The target is a class I glutamine amidotransferase. The site in play spans an exposed strand, a neighbouring helical surface and several loops, and it mixes hydrophobic patches with lysines and arginines.

Target sequence: MANKLLLVVDNGSVYTKNLIDFLSEKKIKFTNLKHNQVNLSKIKEFNSFILSGRRQNNKEMNSLNSKIIQHAVSEKKNLLGICYGAEILALTLGGTIKKMNVLEKGEQEISVLKGNPLCRGRIRVFESHNYEISRLGSSLIDIAQSKNCMFEMIQHIELNIFGTQFHPEMSTDGKTIIDAFVSL

The starting minibinder has 70 residues: REKLKFTGDEDIFLLNRLTADGPGPVFAFVDFEKKKAYLPLNDFDHDADEYDVEFLSFDDPDLQKVIAQL

Computed backbone of the complex, before any changes:
């Protein structure tokens, strides 16, 4: 049995506690490190990554998360980017983000438009973001959208690398997405 | 040094540029219609609508490289 070696990178989201509590409740083994505690020479020891949302943006955090994403792509490792983590995923792989005019916060229905291993159909999720992914590079595809956000979920065309603009740790349907991701 | 107030028309990119601390990703703000580009000078408050920026040439080779991939 191969060990799942999951690194959760805490980028300062107020919702990271819910993520950690859910993983602990499900008895998933994981290492939780704040972004400034991550040693890049040691990330090769992990085979799966979750990048949390952020409270504030800074250059060192952006660089760290981008390098983790590049590592996961290069080494064909699993990765889930949540909110900011999805934004930095899109940016790292050649896409763009935009600042929204209005904060998107609260429960929202999203529609899953393409087959994927994490979810299907219409699901209800928790939004808390003021930026959105606006364009994707060629290695990512959109897999879910809402009325207010074109890229609610994105996936790498070949790898188990995903991004959610919403916070899956904050809703029942969202938690099933996290459970599916860690089971891959 | 300038102040940029977001209008909603700006795309945000990551560019790999040489910084004082070596090569690394930095944000660039781009208005494609006006062909104007900017680099933020400091980390920003996530609730702020204004940023201290410096101008980046729209023809900047790092910027054009990323644009070509879109």
């Amino acid at each position: 049995m191969a060990n799942k070696l999951l690194l959760v990178v805490d980028n300062g989201s107020v919702y990271t506690k819910n993520l950690i509590d859910f993983l602990s409740e499900k008895k998933i083994k994981f290492t939780n490190l704040k972004h400034n505690q991550v040693n890049l020479s040691k990330i090769k020891e992990f085979n799966s990554f979750i990048l949390s949302g952020r409270r504030q943006n800074n250059k060192e955090m952006n660089s760290l998360n981008s390098k983790i994403i590049q590592h996961a792509v290069s080494e064909k490792k699993n990765l889930l980017g949540i909110c900011y983590g999805a934004e930095i995923l899109a940016l790292t792989l050649g896409g763009t983000i935009k600042k929204m005019n209005v904060l998107e916060k609260g429960e929202q229905e999203i529609s899953v438009l393409k087959g994927n291993p994490l979810c299907r159909g219409r699901i209800r999720v928790f939004e808390s973001h003021n930026y959105e992914i606006s364009r994707l590079g060629s290695s990512l595809i959109d897999i879910a959208q809402s009325k207010n956000c074109m890229f609610e979920m994105i996936q790498h065309i070949e790898l188990n690398i995903f991004g959610t603009q919403f916070h899956p740790e904050m809703s029942t349907d969202g938690k099933t997405i996290i459970d599916a991701f860690v089971s891959l | 040094r300038e102040k940029l107030k977001f209008t909603g028309d700006e795309d945000i990119f990551l560019l790999n540029r040489l910084t004082a601390d070596g090569p690394g990703p930095v944000f660039a703000f781009v208005d494609f219609e006006k062909k104007k580009a900017y680099l933020p000078l400091n980390d920003f408050d996530h609730d702020a609508d204004e940023y201290d920026v410096e101008f980046l040439s729209f023809d900047d080779p790092d910027l054009q490289k990323v644009i070509a991939q879109l």

Every structure and binding effect here is a computed prediction, and none has been measured. All changes are in the binder, and each mutant is compared with the working design, the best one so far.

Q: Is Asp11→Glu predicted to be a gain-of-affinity substitution?

A: Yes, predicted affinity improves greatly, and this mutant becomes the working design. In the binder's second strand, Asp11 already forms a hydrogen bond with target Ser134 and a salt bridge with target Arg135. Glutamate keeps both, adds a hydrogen bond to target Thr96 and lies against the arginine. Its extra methylene probably lets the carboxylate reach these partners more comfortably, although contacts also shift in the binder's loops.

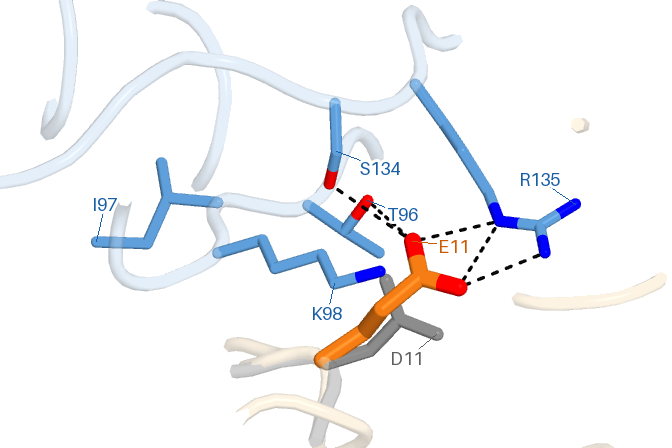
Asp11→Glu beside target Thr96, Ser134 and Arg135, with the old side chain gray, the new one orange and target residues blue. In every panel, a dashed line is a polar contact in that particular model; the text counts only contacts that most of the models share.

Q: Is Phe13→Val favourable or unfavourable for predicted binding?

A: Favourable, and the change is carried forward. Both side chains rest on target Thr96 from the binder's second strand. With valine in place, binder Phe32 also reaches that threonine and binder Leu70 meets target Gly95, while a few other contacts lapse. The smaller residue may let its neighbours settle against the target.

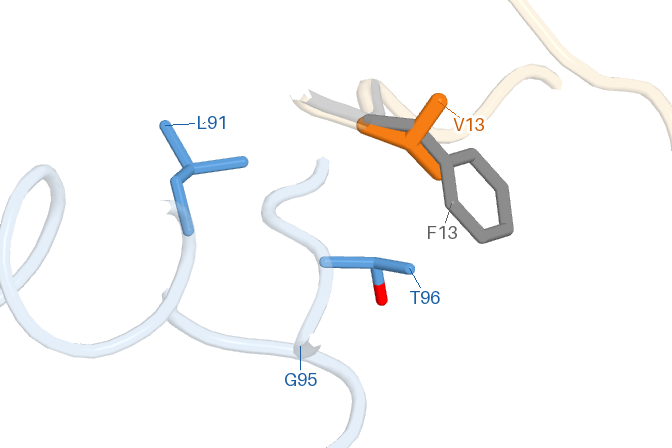
Phe13→Val with target Leu91, Gly95 and Thr96.

Q: I'm worried Gln69→Ser might wreck binding. Should I be?

A: No, it seems to leave predicted binding alone, and the working design stays as it is. This helix position forms a backbone-to-backbone hydrogen bond with target Ser138, which serine supplies just as glutamine does.

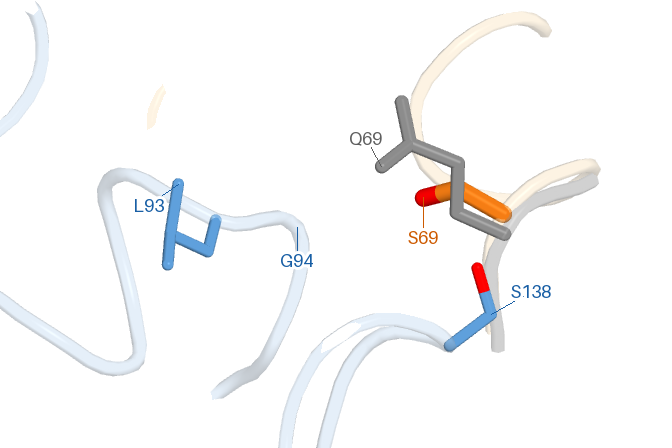
Gln69→Ser near target Leu93, Gly94 and Ser138.

Q: Would you keep the Asp43→His mutant or drop it?

A: Either way; computed binding hardly shifts, so Asp43 stays. Both residues only graze target Lys59 from a binder loop, which may be why removing the negative charge matters so little.

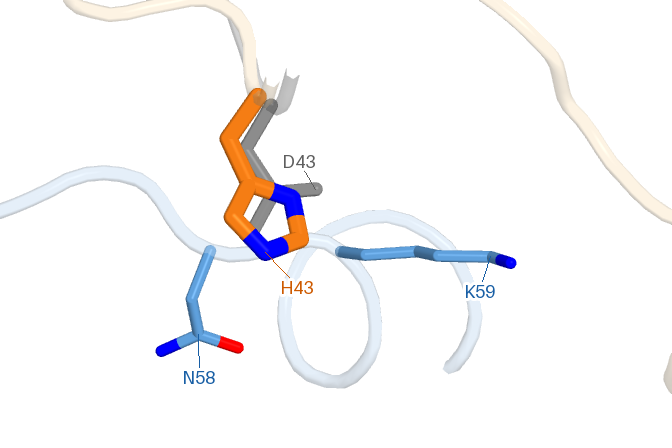
Asp43→His beside target Asn58 and Lys59.

Q: Would you let me know whether His46→Gln is predicted to improve on the working design?

A: No, the two are roughly equal, and histidine is retained. This loop residue lies against target Arg54 and Tyr131 in both. Glutamine gives up a backbone hydrogen bond to target Asn130 and gains a hydrogen bond to the arginine, apparently an even trade.

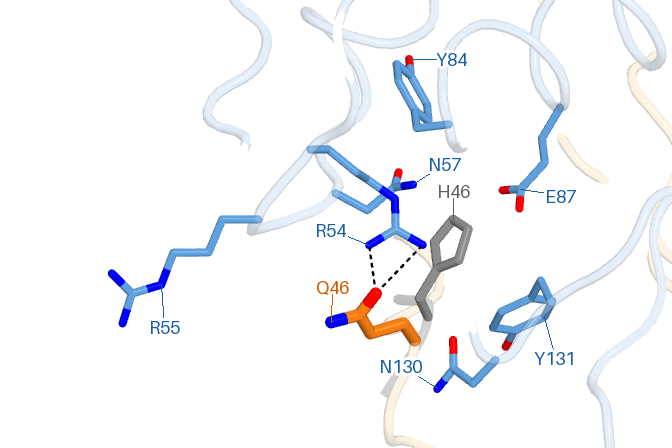
His46→Gln among target Arg54, Asn130 and Tyr131.

Q: Do Phe55→Pro and Leu70→Arg together cost us anything in binding?

A: No cost; predicted binding holds, though neither change is adopted. Position 55, in the binder's fifth strand, has no lasting target contact with either residue. At the binder's tail, Leu70 touches target Gly95, Thr96 and Arg135, whereas arginine keeps only the last and brings two positive charges together. New contacts from binder Val66 and Gln69 to target Gly94 may compensate.

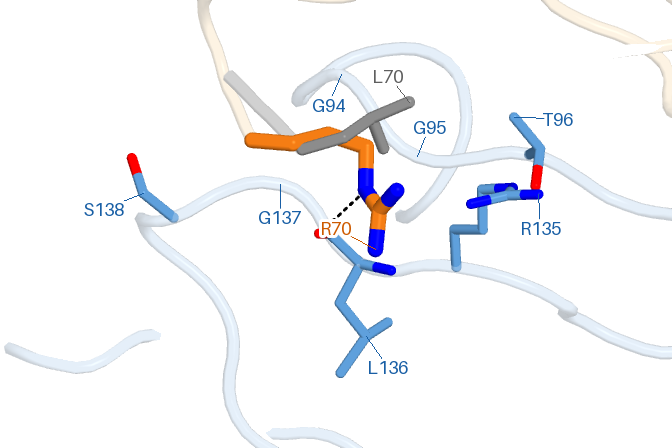
Leu70→Arg with target Gly95, Thr96 and Arg135.

Q: Is Phe32→Asp expected to raise affinity?

A: No, it reduces predicted affinity and is set aside. From a binder loop, the phenyl ring covers target Thr96 and Arg135. Aspartate exchanges that packing for a salt bridge to the arginine, while binder Glu11 loses some packing and binder Gln69 loses its bond to target Ser138. An added charge pair seems a poor substitute for the ring.

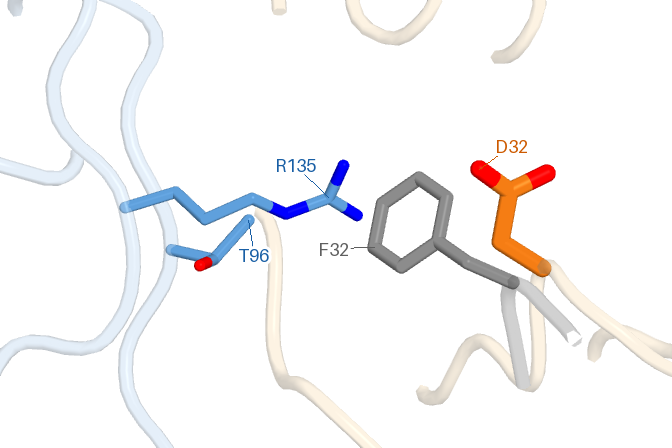
Phe32→Asp next to target Thr96 and Arg135.

Q: State whether Glu11→Trp with Val66→Tyr is favourable or unfavourable for binding.

A: Strongly unfavourable in the prediction, so both are discarded. No reliable bound arrangement emerges, leaving no new contacts to read. Tryptophan cannot reproduce the carboxylate's bonds to target Thr96, Ser134 and Arg135, which is a likely cause. However, binder Val66, a helix residue that only skims target Gly94, also becomes much bulkier and could share the blame.

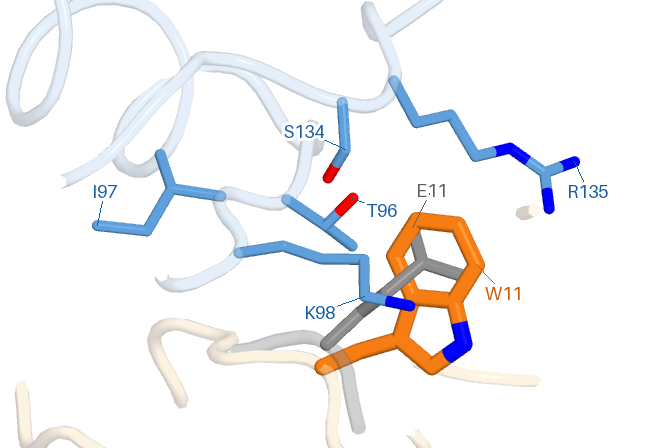
Glu11→Trp with target Thr96, Lys98, Ser134 and Arg135.

Q: Should I worry about combining Phe44→Asp and His46→Asp?

A: No, modelled binding is about the same, and the working design stands. Binder position 44 loses its packing against target Asn57 and Tyr131, retaining only glancing contacts. In the same loop, Asp46 forms a salt bridge with target Arg54 and hydrogen bonds with target Asn57 and Lys99. These polar gains may offset the loss of both rings.

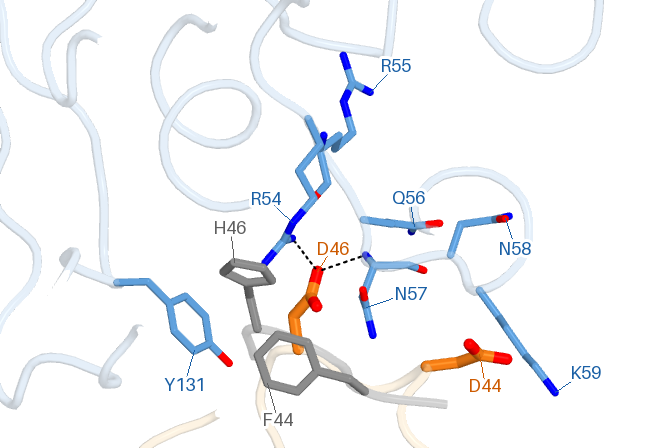
His46→Asp and Phe44→Asp near target Arg54, Asn57, Lys59 and Tyr131.

Q: Would you keep or drop a mutant carrying His46→Trp and Tyr51→Met?

A: Either would do; predicted binding stays level, and the pair is not carried forward. Tryptophan spreads across target Arg54, Asn57, Tyr84, Leu91, Ile97 and Tyr131. Meanwhile, binder Phe44 loses its hold on that last tyrosine, and position 51 in the fifth strand loses its faint contact there. A broader footprint does not necessarily make a better design.

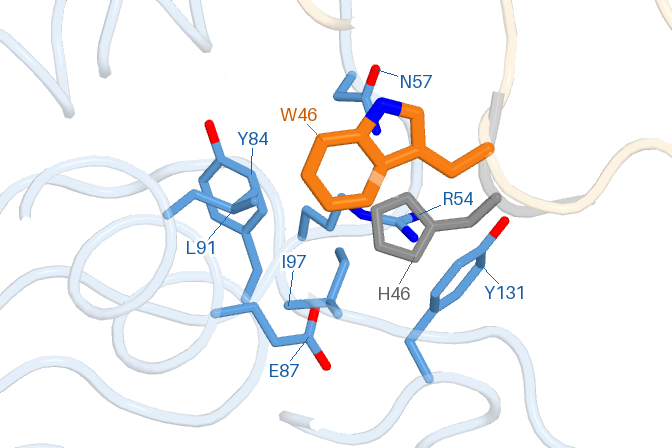
His46→Trp among target Arg54, Tyr84, Leu91, Ile97 and Tyr131.

Q: Is Pro25→Leu with His46→Gly predicted to be an improvement on the working design?

A: Yes, an improvement, and both changes are kept. In the binder's third strand, leucine touches target Ser63 as proline did. Glycine sheds histidine's packing, and its backbone bonds to target Tyr131 instead of Asn130, while the backbone of binder Asp47 reaches target Lys99. Leucine may suit a strand better, or glycine may let the loop relax, but this mutant cannot separate the two.

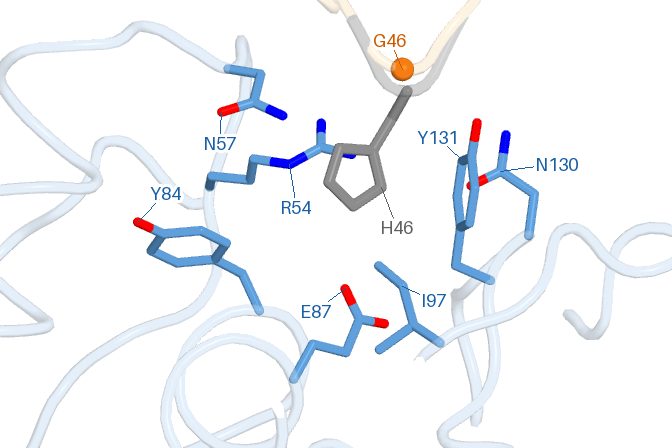
His46→Gly with target Arg54, Asn130 and Tyr131.

Q: Does Phe6→Leu cost us anything in binding to the target?

A: No, computed binding holds, and the working design is unchanged. Phenylalanine leans on target Lys99 from a binder loop, whereas leucine only brushes target Lys99 and Tyr131. Binder Gly8 and Gly46 lose backbone hydrogen bonds, and binder Asp45 gains one with target Asn57. The ring appears dispensable.

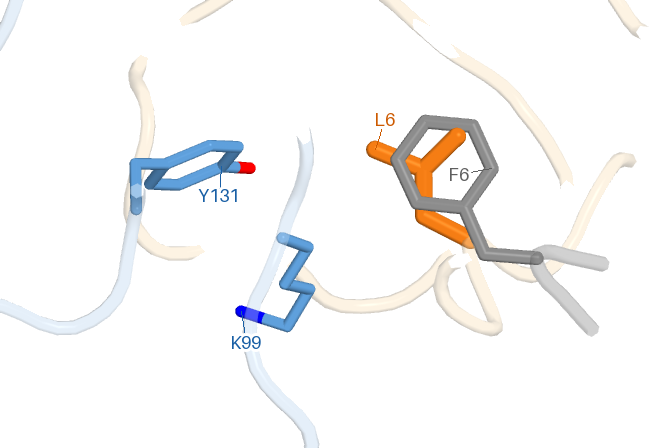
Phe6→Leu beside target Lys99 and Tyr131.

Q: Is Leu25→Tyr a gain-of-affinity change in the model?

A: No, predicted affinity falls, so leucine stays. Tyrosine meets Ser66 on the target helix instead of Ser63, and binder Phe27 picks up target Leu91. The long, rigid ring may fit poorly where both proline and leucine could sit.

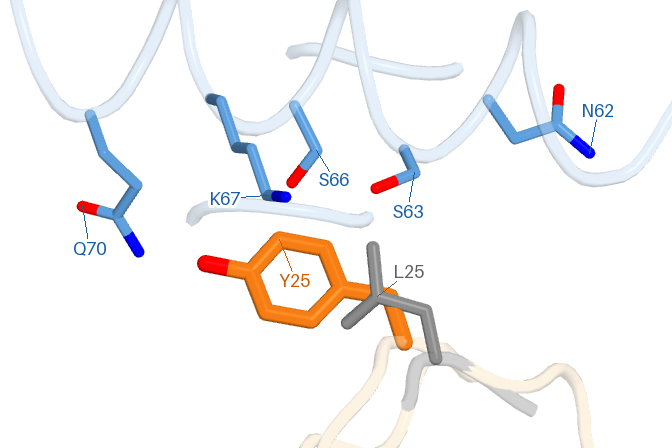
Leu25→Tyr near target Asn62, Ser63 and Ser66.

Q: Are Ala48→Leu and Tyr51→His together favourable or unfavourable?

A: Unfavourable for predicted binding, and neither is kept. The backbone hydrogen bond from binder loop residue 48 to target Lys99 dwindles to a light touch, and position 51 no longer reaches target Tyr131. Binder Phe6 also leaves the lysine, although binder Gly46 gains a bond to it. A disturbed loop is plausible, but either change could be responsible.

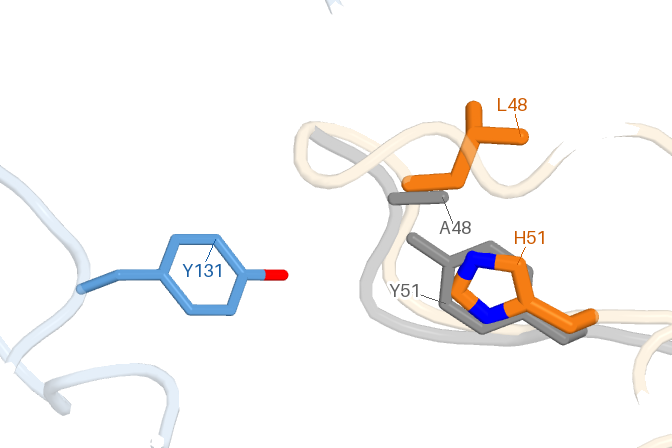
Ala48→Leu and Tyr51→His with target Tyr131.

Q: I'm worried Phe6→Leu plus Glu10→Ile might spoil binding. Should I be?

A: No, the pair is predicted to enhance it and joins the working design. Leu6 again only brushes the target, and it was neutral alone, which points to Ile10 or to the combination. Binder loop position 10 merely grazes target Lys98 before and after, and some contacts elsewhere disappear, so the contacts do not explain the gain.

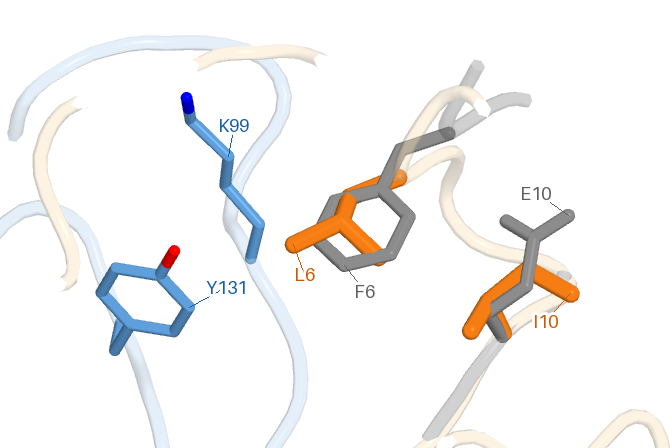
Phe6→Leu and Glu10→Ile with target Lys99 and Tyr131.

Q: Would you keep the mutant with Asp45→Tyr and Gly46→Ile, or drop it?

A: Drop it; predicted binding suffers. Where aspartate hardly reached the target, tyrosine lies against target Arg54, Asn57, Tyr84 and Ile97 and hydrogen-bonds to target Glu87. Isoleucine, however, loses glycine's backbone bond to target Tyr131. Since tryptophan was tolerated at binder position 46, branching near the backbone or crowding by the new tyrosine seems likelier than size at 46 alone.

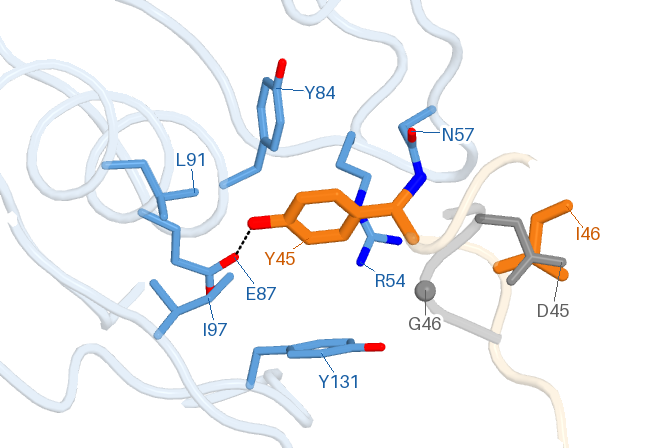
Asp45→Tyr and Gly46→Ile among target Arg54, Asn57, Tyr84, Glu87 and Tyr131.

Q: Could you tell me whether Phe32→Tyr is predicted to improve on the working design?

A: No, it is a step backward, and phenylalanine remains. Tyrosine still lies along target Arg135 but leaves target Thr96. Binder Glu11 loses its hydrogen bond to that threonine, and binder Ala48 and Gln69 lose their backbone bonds to the target. The added hydroxyl may displace the ring and unsettle its surroundings.

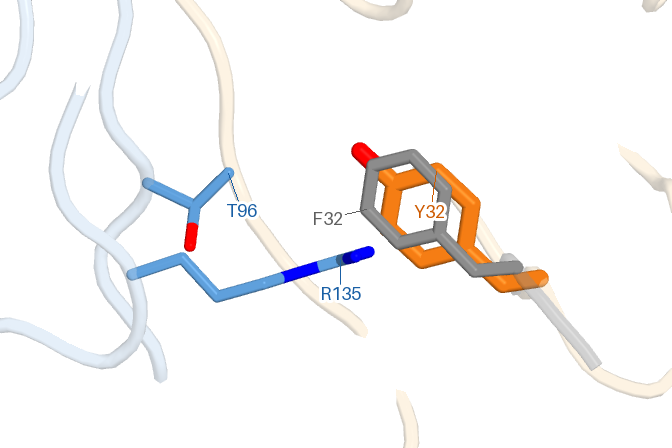
Phe32→Tyr beside target Thr96 and Arg135.

The best design overall carries Phe6→Leu, Glu10→Ile, Asp11→Glu, Phe13→Val, Pro25→Leu and His46→Gly. It is predicted to bind far better than the start, and its interface is modelled with confidence.

Final sequence: REKLKLTGDIEIVLLNRLTADGPGLVFAFVDFEKKKAYLPLNDFDGDADEYDVEFLSFDDPDLQKVIAQL

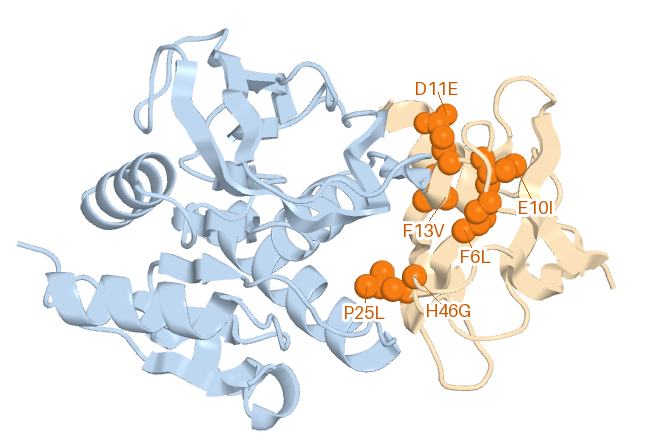
The whole final complex, with the target pale blue, the binder pale orange and side chains that differ from the start as orange spheres.

The predictions favour a binder built around its second strand. There, Glu11 engages target Thr96, Ser134 and Arg135, binder Ile12 pairs its backbone with target Ile97, and compact Val13 sits beside Leu14, which covers target Leu91. Binder Phe32 and Leu70 supply nonpolar packing over target Thr96 and Arg135. Farther out, the favoured binder combines Leu25 with Gly46 and Leu6 with Ile10, and holds target Lys99 through the backbone of its own Ala48 and the charge of its Asp49.

The predictions argue against aspartate or tyrosine at binder position 32 and tyrosine at 25. They also disfavour the binder pairs Trp11 with Tyr66, Leu48 with His51, and Tyr45 with Ile46. Binder positions 43 and 69 tolerate the alternatives tried, and mutants that add large rings at 45 or 46 make extra contacts without a predicted gain in binding.